The nanobody covered a mixed surface on its target, a Schlafen AlbA-2 domain-containing protein from unclassified Lachnospiraceae. Neighbouring loops met a helix bearing both hydrophobic and charged side chains, and a further stretch offered a tyrosine, a glutamate and a lysine. All structures and outcomes here were computed with a structural model and remain plausible but untested predictions.

Target sequence: MIPIKIETLLEGRKVERNRIEYKEGFNPSEIVHTICGYANDIAGVDGGYLVIGVKTENGRPVLPPIGVPDELLDDIQLKIFQYCNKIEPRYIPKIEIVEYQGVNLVYLKCAAGDAGPYQAPVDVYSKKEAGKELDRTMKYWIRQHHLR

Starting nanobody sequence: QVQLQESGGGTVQPGGSLKLSCSAAPEDYVGLNSMGWFRQAPGQEREFVAGINIYSGKTYYADSVKGRFTISRDNAMNAVYLQMNSVKAEDTAVYYCAASLDNLDDYPEEDFDYWGQGTQVTVSS

The predicted pose of the binder on its target:
Amino acid sequence: MIPIKIETLLEGRKVERNRIEYKEGFNPSEIVHTICGYANDIAGVDGGYLVIGVKTENGRPVLPPIGVPDELLDDIQLKIFQYCNKIEPRYIPKIEIVEYQGVNLVYLKCAAGDAGPYQAPVDVYSKKEAGKELDRTMKYWIRQHHLR
Amino acid sequence: QVQLQESGGGTVQPGGSLKLSCSAAPEDYVGLNSMGWFRQAPGQEREFVAGINIYSGKTYYADSVKGRFTISRDNAMNAVYLQMNSVKAEDTAVYYCAASLDNLDDYPEEDFDYWGQGTQVTVSS
Repeated sequence: MIPIKIETLLEGRKVERNRIEYKEGFNPSEIVHTICGYANDIAGVDGGYLVIGVKTENGRPVLPPIGVPDELLDDIQLKIFQYCNKIEPRYIPKIEIVEYQGVNLVYLKCAAGDAGPYQAPVDVYSKKEAGKELDRTMKYWIRQHHLR
Repeated sequence: QVQLQESGGGTVQPGGSLKLSCSAAPEDYVGLNSMGWFRQAPGQEREFVAGINIYSGKTYYADSVKGRFTISRDNAMNAVYLQMNSVKAEDTAVYYCAASLDNLDDYPEEDFDYWGQGTQVTVSS
């Protein structure tokens, strides 16, 4: 996987949209589905990148980013690791905390998996009442499927 | 499995103040993006009171409480608070903490995934 600096991901115009995802907060199912889609890498571009702490508008990152509150950084990293255990076969992205414009971001480098195809459940979290029944159906997630 | 723990309810005189708190276990709190308070008076539908985004800190208020109530967060304590000032008789209700896995810009009741058991607030002379 080619390393890309956080500045290039946020400020550059050369990163293809199907290779980069920005998330303002941490939704476990959305995050795991994006990771799973990058691992499957159906486009053959060696996966992609996910940045947490960045709001999007019109498909573009909003700068300066809001960041991830310092108090949540350890828990969010632990939770990403724990939820990625639900990916079958097992897949773990590279996780890095990066400082950018005075805030911390959670930066995931999700290389194409070498044991694919990968599945993850529709609902990855343990909840009692989300207004809907938990859906544990395993699905093969792809990058275009997760763009919205 | 996400359990919201509410506290701070009770009886308060008109014009007085009360502070409600709502917390979750650390492992659950990090996954909550929007938290807020709803209330239900006897014989009425549950109504939105105030909300906050855990990551951005942006706050939202019902018109009926704007200027009197303040919602805040303390991420180190995995909690949100509702400071109720200048309370009125019509503020008497059961107050429910609610949390959503989604970033909400509009706080409809159906968008909340988890609910506390409720805490009674009674405004009486």

Residues are numbered sequentially along each chain, not by an antibody scheme. In the starting model, CDR1 and CDR2 lay against the target's Gly25 and Pro69 loops and the helix running through Leu72 and Lys79, while CDR3 reached its Asn27, Tyr125 and Glu129. Each variant was compared with the parent sequence, meaning the best design up to that point. All substitutions were in the binder.

## Variant 1

Tyr55 to Leu, Ser56 to Thr and Tyr114 to Leu together ranked worse than the parent sequence. In CDR2, Tyr55 had rested against the target's Gly25, Val68, Pro69, Leu72 and Ile76, while Ser56 grazed its Glu24 and Ile66. Tyr114, in CDR3, had leaned on the target's Glu129. Losing the broad aromatic rings may have cost packing, but the variant could not be placed reliably, so its new contacts were unknown.

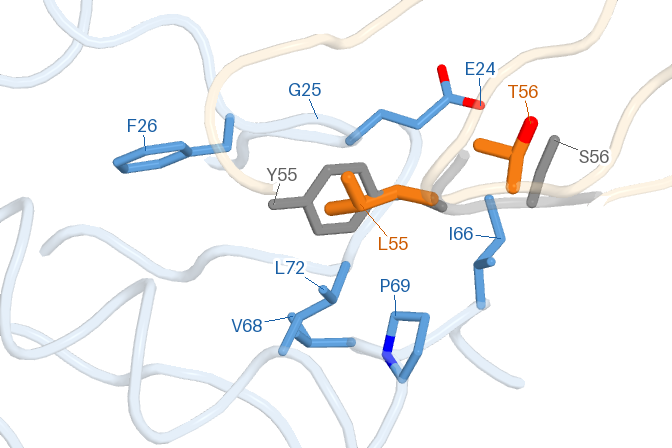
Tyr55 to Leu and Ser56 to Thr near target Glu24, Gly25, Pro69 and Leu72, with old side chains in gray, new ones in orange and target residues in blue. Throughout, dashed lines are the polar contacts of just the one model drawn; the text goes by what most predictions agree on, which may be fewer bonds.

## Variant 2

With Asn103 to Tyr in CDR3, computed binding went down. The asparagine had only brushed the target's Glu24 and Gly25. A tyrosine may have been hard to accommodate beside this loop, although no dependable pose emerged to confirm that.

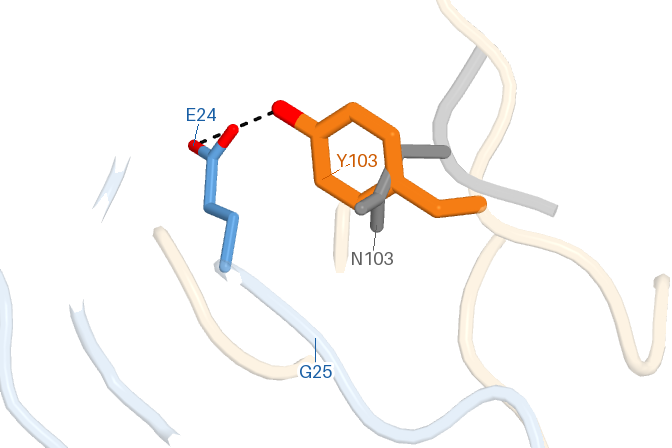
Asn103 to Tyr beside target Glu24 and Gly25.

## Variant 3

The combination of Tyr29 to Phe, Asn33 to Phe and Tyr55 to Ile came out behind in the prediction. In CDR1, Tyr29 had touched the target's Leu72, and Asn33 had lain against its Gly25 and hydrogen-bonded to its Phe26 backbone. A phenylalanine side chain cannot form that bond, and isoleucine offers less surface than Tyr55 did. Either loss could have mattered, but the variant's placement was uncertain.

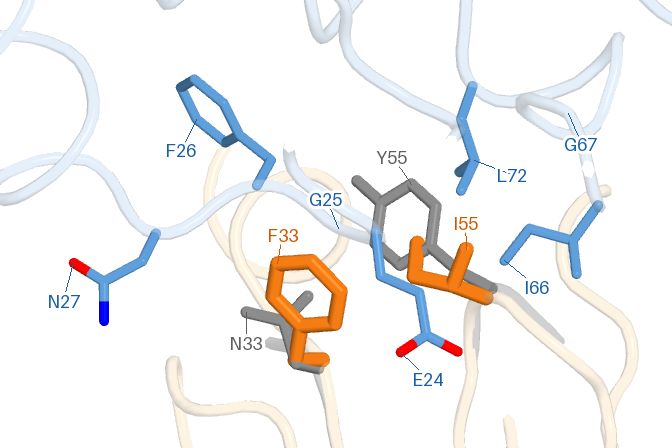
Tyr55 to Ile and Asn33 to Phe, overlaid on the earlier design's pose, near target Gly25, Phe26 and Leu72.

## Variant 4

Predicted affinity was lower with Tyr55 to Leu, Asn103 to Ser and Asp113 to Asn. The two CDR3 residues had been peripheral, Asn103 by the target's Glu24 and Gly25 and Asp113 by its Glu129. The well-packed Tyr55 was therefore the likelier source of the loss, though the pose was too doubtful to check.

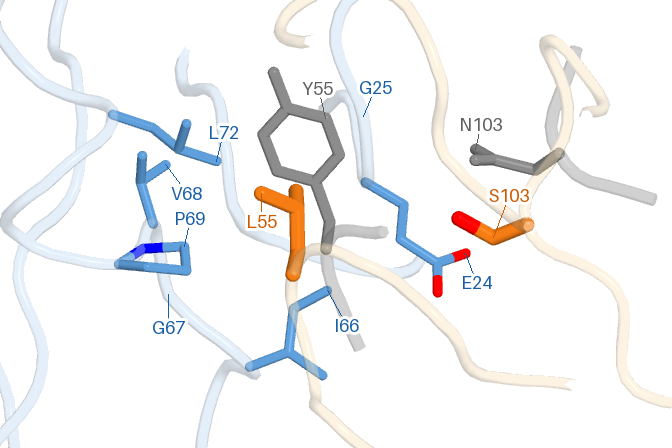
Tyr55 to Leu and Asn103 to Ser near target Glu24, Gly25, Pro69 and Leu72.

## Variant 5

A variant carrying Gly31 to Asp, Tyr55 to Val and Asp113 to Thr ranked worse. Gly31, in CDR1, had made only glancing contact with the target's Phe26 and Pro28, as had Asp113 with its Glu129. Valine was probably too short to span the patch covered by Tyr55, but the model gave no trustworthy arrangement and the substitutions could not be separated.

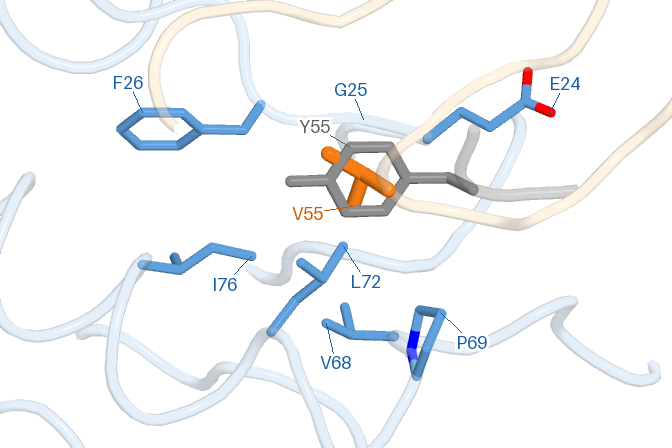
Tyr55 to Val among target Gly25, Val68, Pro69, Leu72 and Ile76.

## Variant 6

When Val30 to Arg, Ile54 to Leu and Asn103 to Asp were combined, computed binding went down. Val30, in CDR1, had sat against the target's Asp75, Ile76 and Lys79, and Ile54, in CDR2, had skimmed its Pro69 and Leu72. Asp103 may have brought an unwelcome negative charge toward the target's Glu24. Without a reliable pose, no single substitution could be blamed.

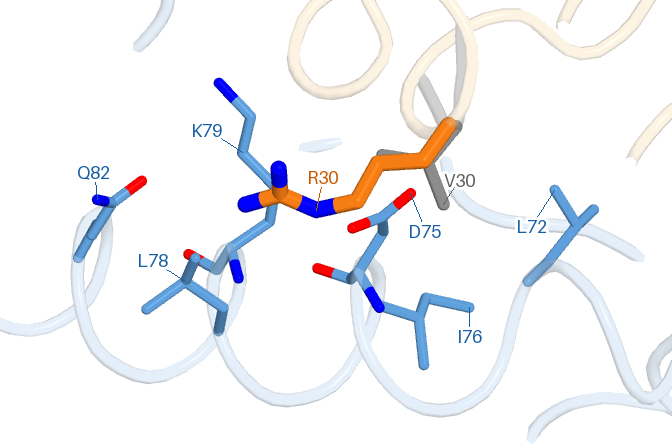
Val30 to Arg, overlaid on the earlier design's pose, near target Asp75, Ile76 and Lys79.

## Variant 7

Three CDR2 substitutions, Asn53 to Val, Tyr55 to Phe and Ser56 to Leu, gave a lower predicted affinity. Asn53 and Ser56 had both been at the edge of the target's Glu24. Phenylalanine kept the ring at position 55, but every replacement removed a hydrogen-bonding group, which may have suited this partly acidic surface poorly. The variant's position on the target was unresolved.

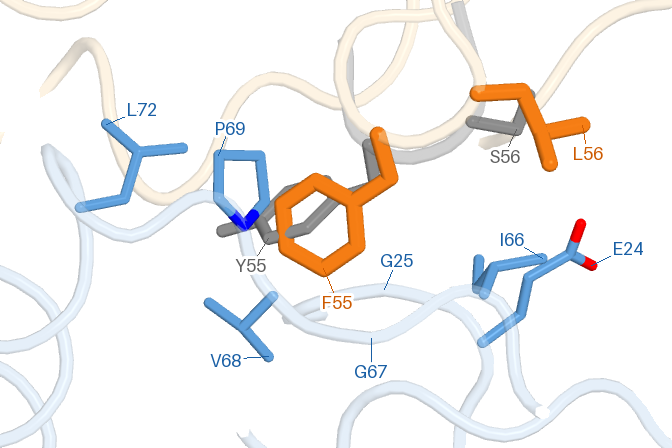
Tyr55 to Phe and Ser56 to Leu near target Glu24, Ile66, Pro69 and Leu72.

## Variant 8

Ser56 to Gly with Asp102 to Ala ranked about level with the parent sequence, which was retained. Ser56 had made little contact, whereas Asp102, in CDR3, had hydrogen-bonded to the target's Asn27 while lying near its similarly charged Glu30. Alanine would remove both the side-chain bonding and the repulsion. These effects may have cancelled, though the pose was uncertain.

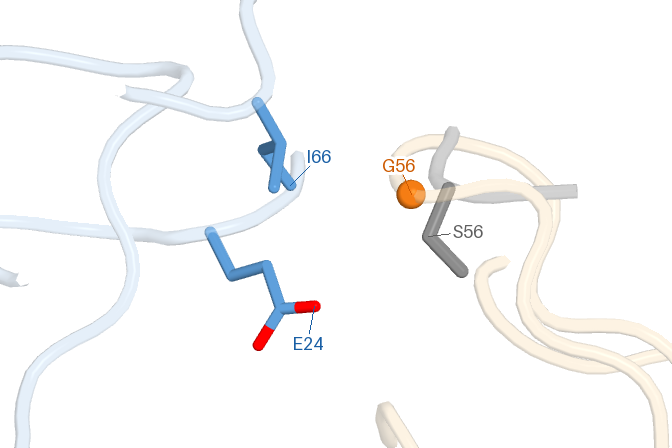
Ser56 to Gly beside target Glu24 and Ile66.

## Variant 9

With Lys58 to Ser in CDR2, computed binding went up, and this variant became the parent sequence. Neither residue touched the target consistently, and the binder's Glu27 lost a backbone hydrogen bond to the target's Lys79. The contacts did not explain the gain.

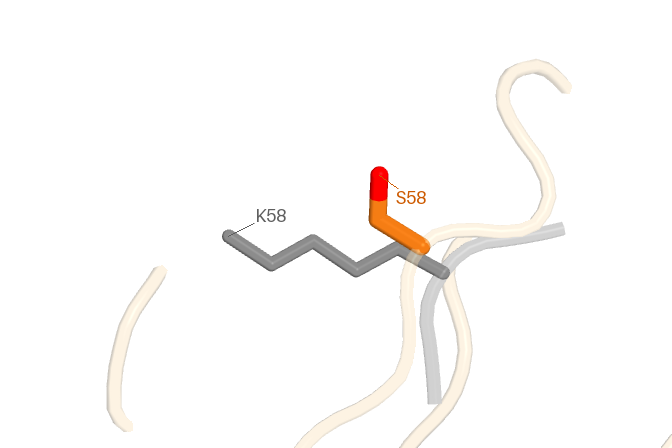
Lys58 to Ser, with no target residue close enough to be drawn.

## Variant 10

Tyr55 to Ile, made alone, ranked far worse. In the parent sequence, the tyrosine had covered the target's Gly25, Phe26, Val68, Pro69 and Leu72, while the isoleucine variant could not be docked with confidence. This isolated substitution suggested that hydrophobicity was not enough here. The patch appeared to need tyrosine's flat ring, its hydroxyl or both, consistent with every earlier replacement at this position.

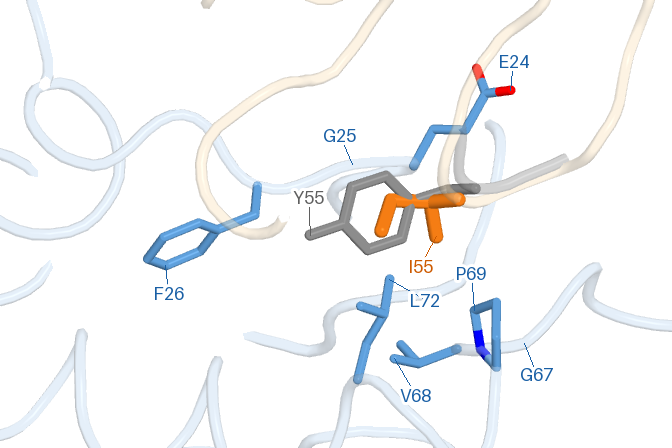
Tyr55 to Ile among target Gly25, Phe26, Val68, Pro69 and Leu72.

## Variant 11

Asp28 to Tyr, Ile54 to Lys and Gly57 to Arg jointly came out ahead in the prediction and were all carried forward. Position 28, in CDR1, had no lasting target contact before or after. In CDR2, Lys54 rested on the target's Leu72, which isoleucine had only grazed, although it also neared the target's like-charged Lys79. Where glycine had made no stable contact, Arg57 lay against the target's Pro69 and formed a salt bridge with its Glu71.

The binder also shifted. Its Tyr29 lost contact with the target's Leu72, and its Val30 traded packing on the target's Asp75 and Ile76 for a backbone hydrogen bond to Lys79. The binder's Tyr55 gained hydrogen bonds to the target's Asp75 and Lys79. The improvement may have reflected this new seating as much as any one side chain.

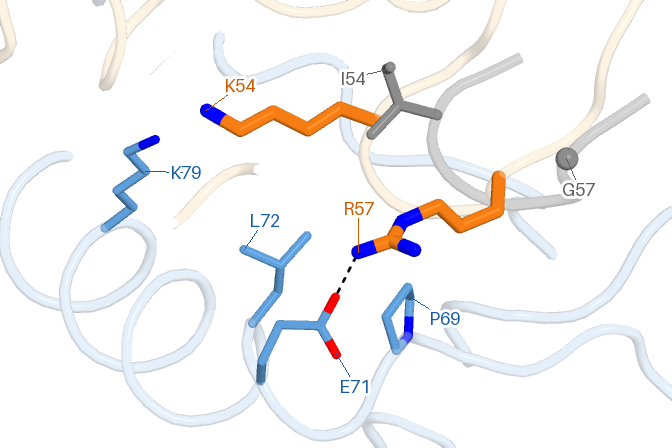
Ile54 to Lys and Gly57 to Arg near target Pro69, Glu71, Leu72 and Lys79.

## Variant 12

Predicted affinity was higher with Val30 to Arg and Asn103 to His, and both entered the parent sequence. Arg30 kept valine's backbone hydrogen bond to the target's Lys79, an interaction needing no particular side chain. Asn103 had packed against the target's Gly25 and made a backbone hydrogen bond to its Asn27. Histidine lost that bond in this model but covered both Glu24 and Gly25 of the target, so a compact polar ring may have fitted the loop well. Arg30 had also been in variant 6, with different companions and an earlier parent sequence, and its own effect remained unknown.

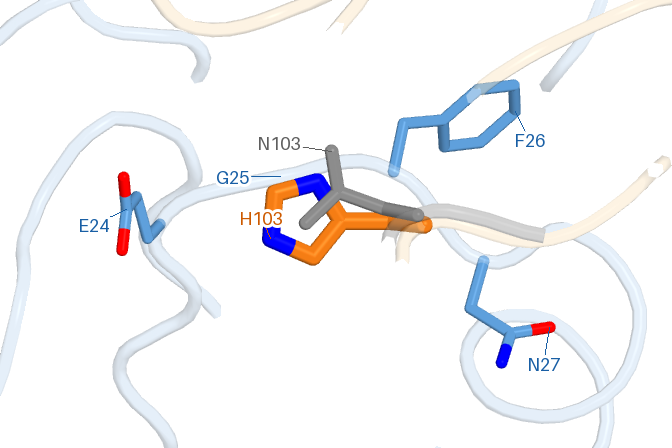
Asn103 to His beside target Glu24, Gly25, Phe26 and Asn27.

## Variant 13

The set of Gly31 to Asp, Tyr60 to Lys and Asp111 to Glu ranked better and became the parent sequence. Asp31 pressed against the target's Glu129, which glycine had only brushed, despite their like charges. In CDR2, Lys60 gave up tyrosine's faint contact with the target's Glu24, and position 111, in CDR3, had no persistent contact either way. Elsewhere, the binder's Asp113 gained packing on the target's Lys132, and its Tyr114 hydrogen-bonded to the target's Glu129 backbone. The benefit may thus have been indirect, through a closer fit of CDR3.

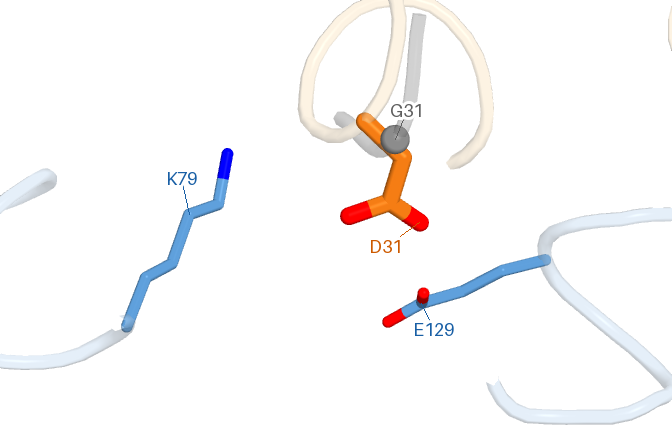
Gly31 to Asp with target Lys79 and Glu129.

## Variant 14

After Asn53 to Tyr and Asp113 to Ile, computed binding went down sharply. Neither residue at position 53 held a contact with the target. Asp113 had packed against the target's Lys132 and formed a salt bridge with it, whereas the uncharged isoleucine only skimmed the target's Glu129 and Ala130. The binder's Leu101 also lost contact with that alanine. A new salt bridge from the binder's Lys54 to the target's Asp75 apparently did not compensate.

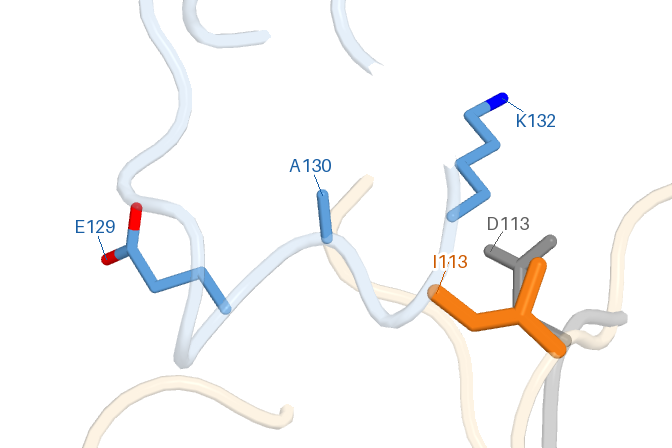
Asp113 to Ile near target Glu129, Ala130 and Lys132.

## Variant 15

Met35 to Phe, Tyr107 to Phe and Asp113 to Ile came out behind in the prediction. Positions 35, in CDR1, and 107, in CDR3, made no regular target contact in either form. Ile113 again gave up the salt bridge to the target's Lys132 and just reached its Gly131. The binder's Ser56 left the target's Ile66, while its Lys54 paired with the target's Asp75 and its Leu101 met the target's Glu129. The broken Lys132 bridge was a plausible cause shared with variant 14, although Ile113 was never tested alone and the two losses differed in size.

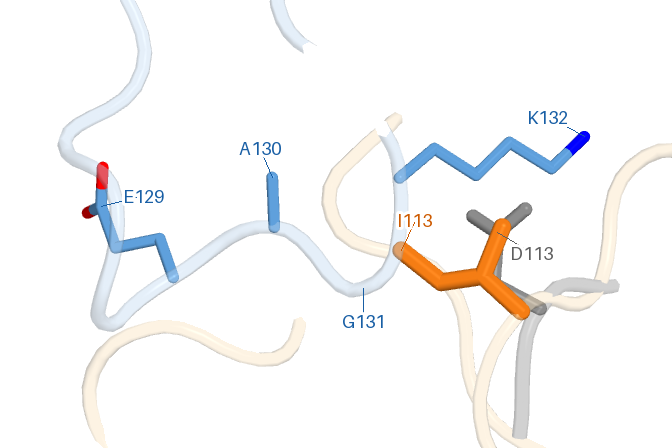
Asp113 to Ile near target Glu129, Ala130, Gly131 and Lys132.

## Final design

Variant 13 was the best overall, combining its own substitutions with those of variants 9, 11 and 12. It ranked far better than the starting nanobody, and its predicted interface was of moderate confidence.

Final nanobody sequence: QVQLQESGGGTVQPGGSLKLSCSAAPEYYRDLNSMGWFRQAPGQEREFVAGINKYSRSTKYADSVKGRFTISRDNAMNAVYLQMNSVKAEDTAVYYCAASLDHLDDYPEEEFDYWGQGTQVTVSS

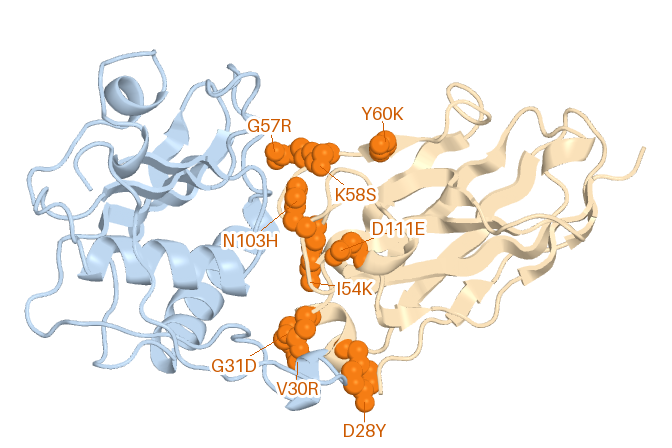
The whole final complex, with the target in pale blue, the binder in pale orange and side chains that differ from the start as orange spheres.

## What the predictions favored

The clearest preference was for tyrosine at binder position 55. In the final model it packed against the target's Phe26, Leu72 and Ile76 and hydrogen-bonded to its Asp75 and Lys79. Long, basic side chains flanked it, with Lys54 on the target's Leu72 and Arg57 on its Ile66. These arrived together, and the Arg57 salt bridge did not persist, so their charges were not shown to be necessary.

Along the target's Glu24 to Asn27 loop, the predictions favored small or compact polar residues. The binder's Ser56 and Ser58 hydrogen-bonded to Glu24 and its Asn33 to the Phe26 backbone, while its His103 covered Glu24 and Gly25 and regained the backbone bond to Asn27.

On the target's Tyr125 to Lys132 stretch, the favored arrangement paired an acidic side chain at binder position 113 with Lys132. The binder's Leu101 supplied hydrophobic packing on Tyr125 and Ala130, its Asp102 hydrogen-bonded to Tyr125, and its Tyr114 bonded to the Glu129 and Ala130 backbone.

The predictions argued most strongly against an aliphatic replacement for the binder's Tyr55. They also disfavored tyrosine at position 103, tested only in the starting design, and variants that removed the charge of Asp113.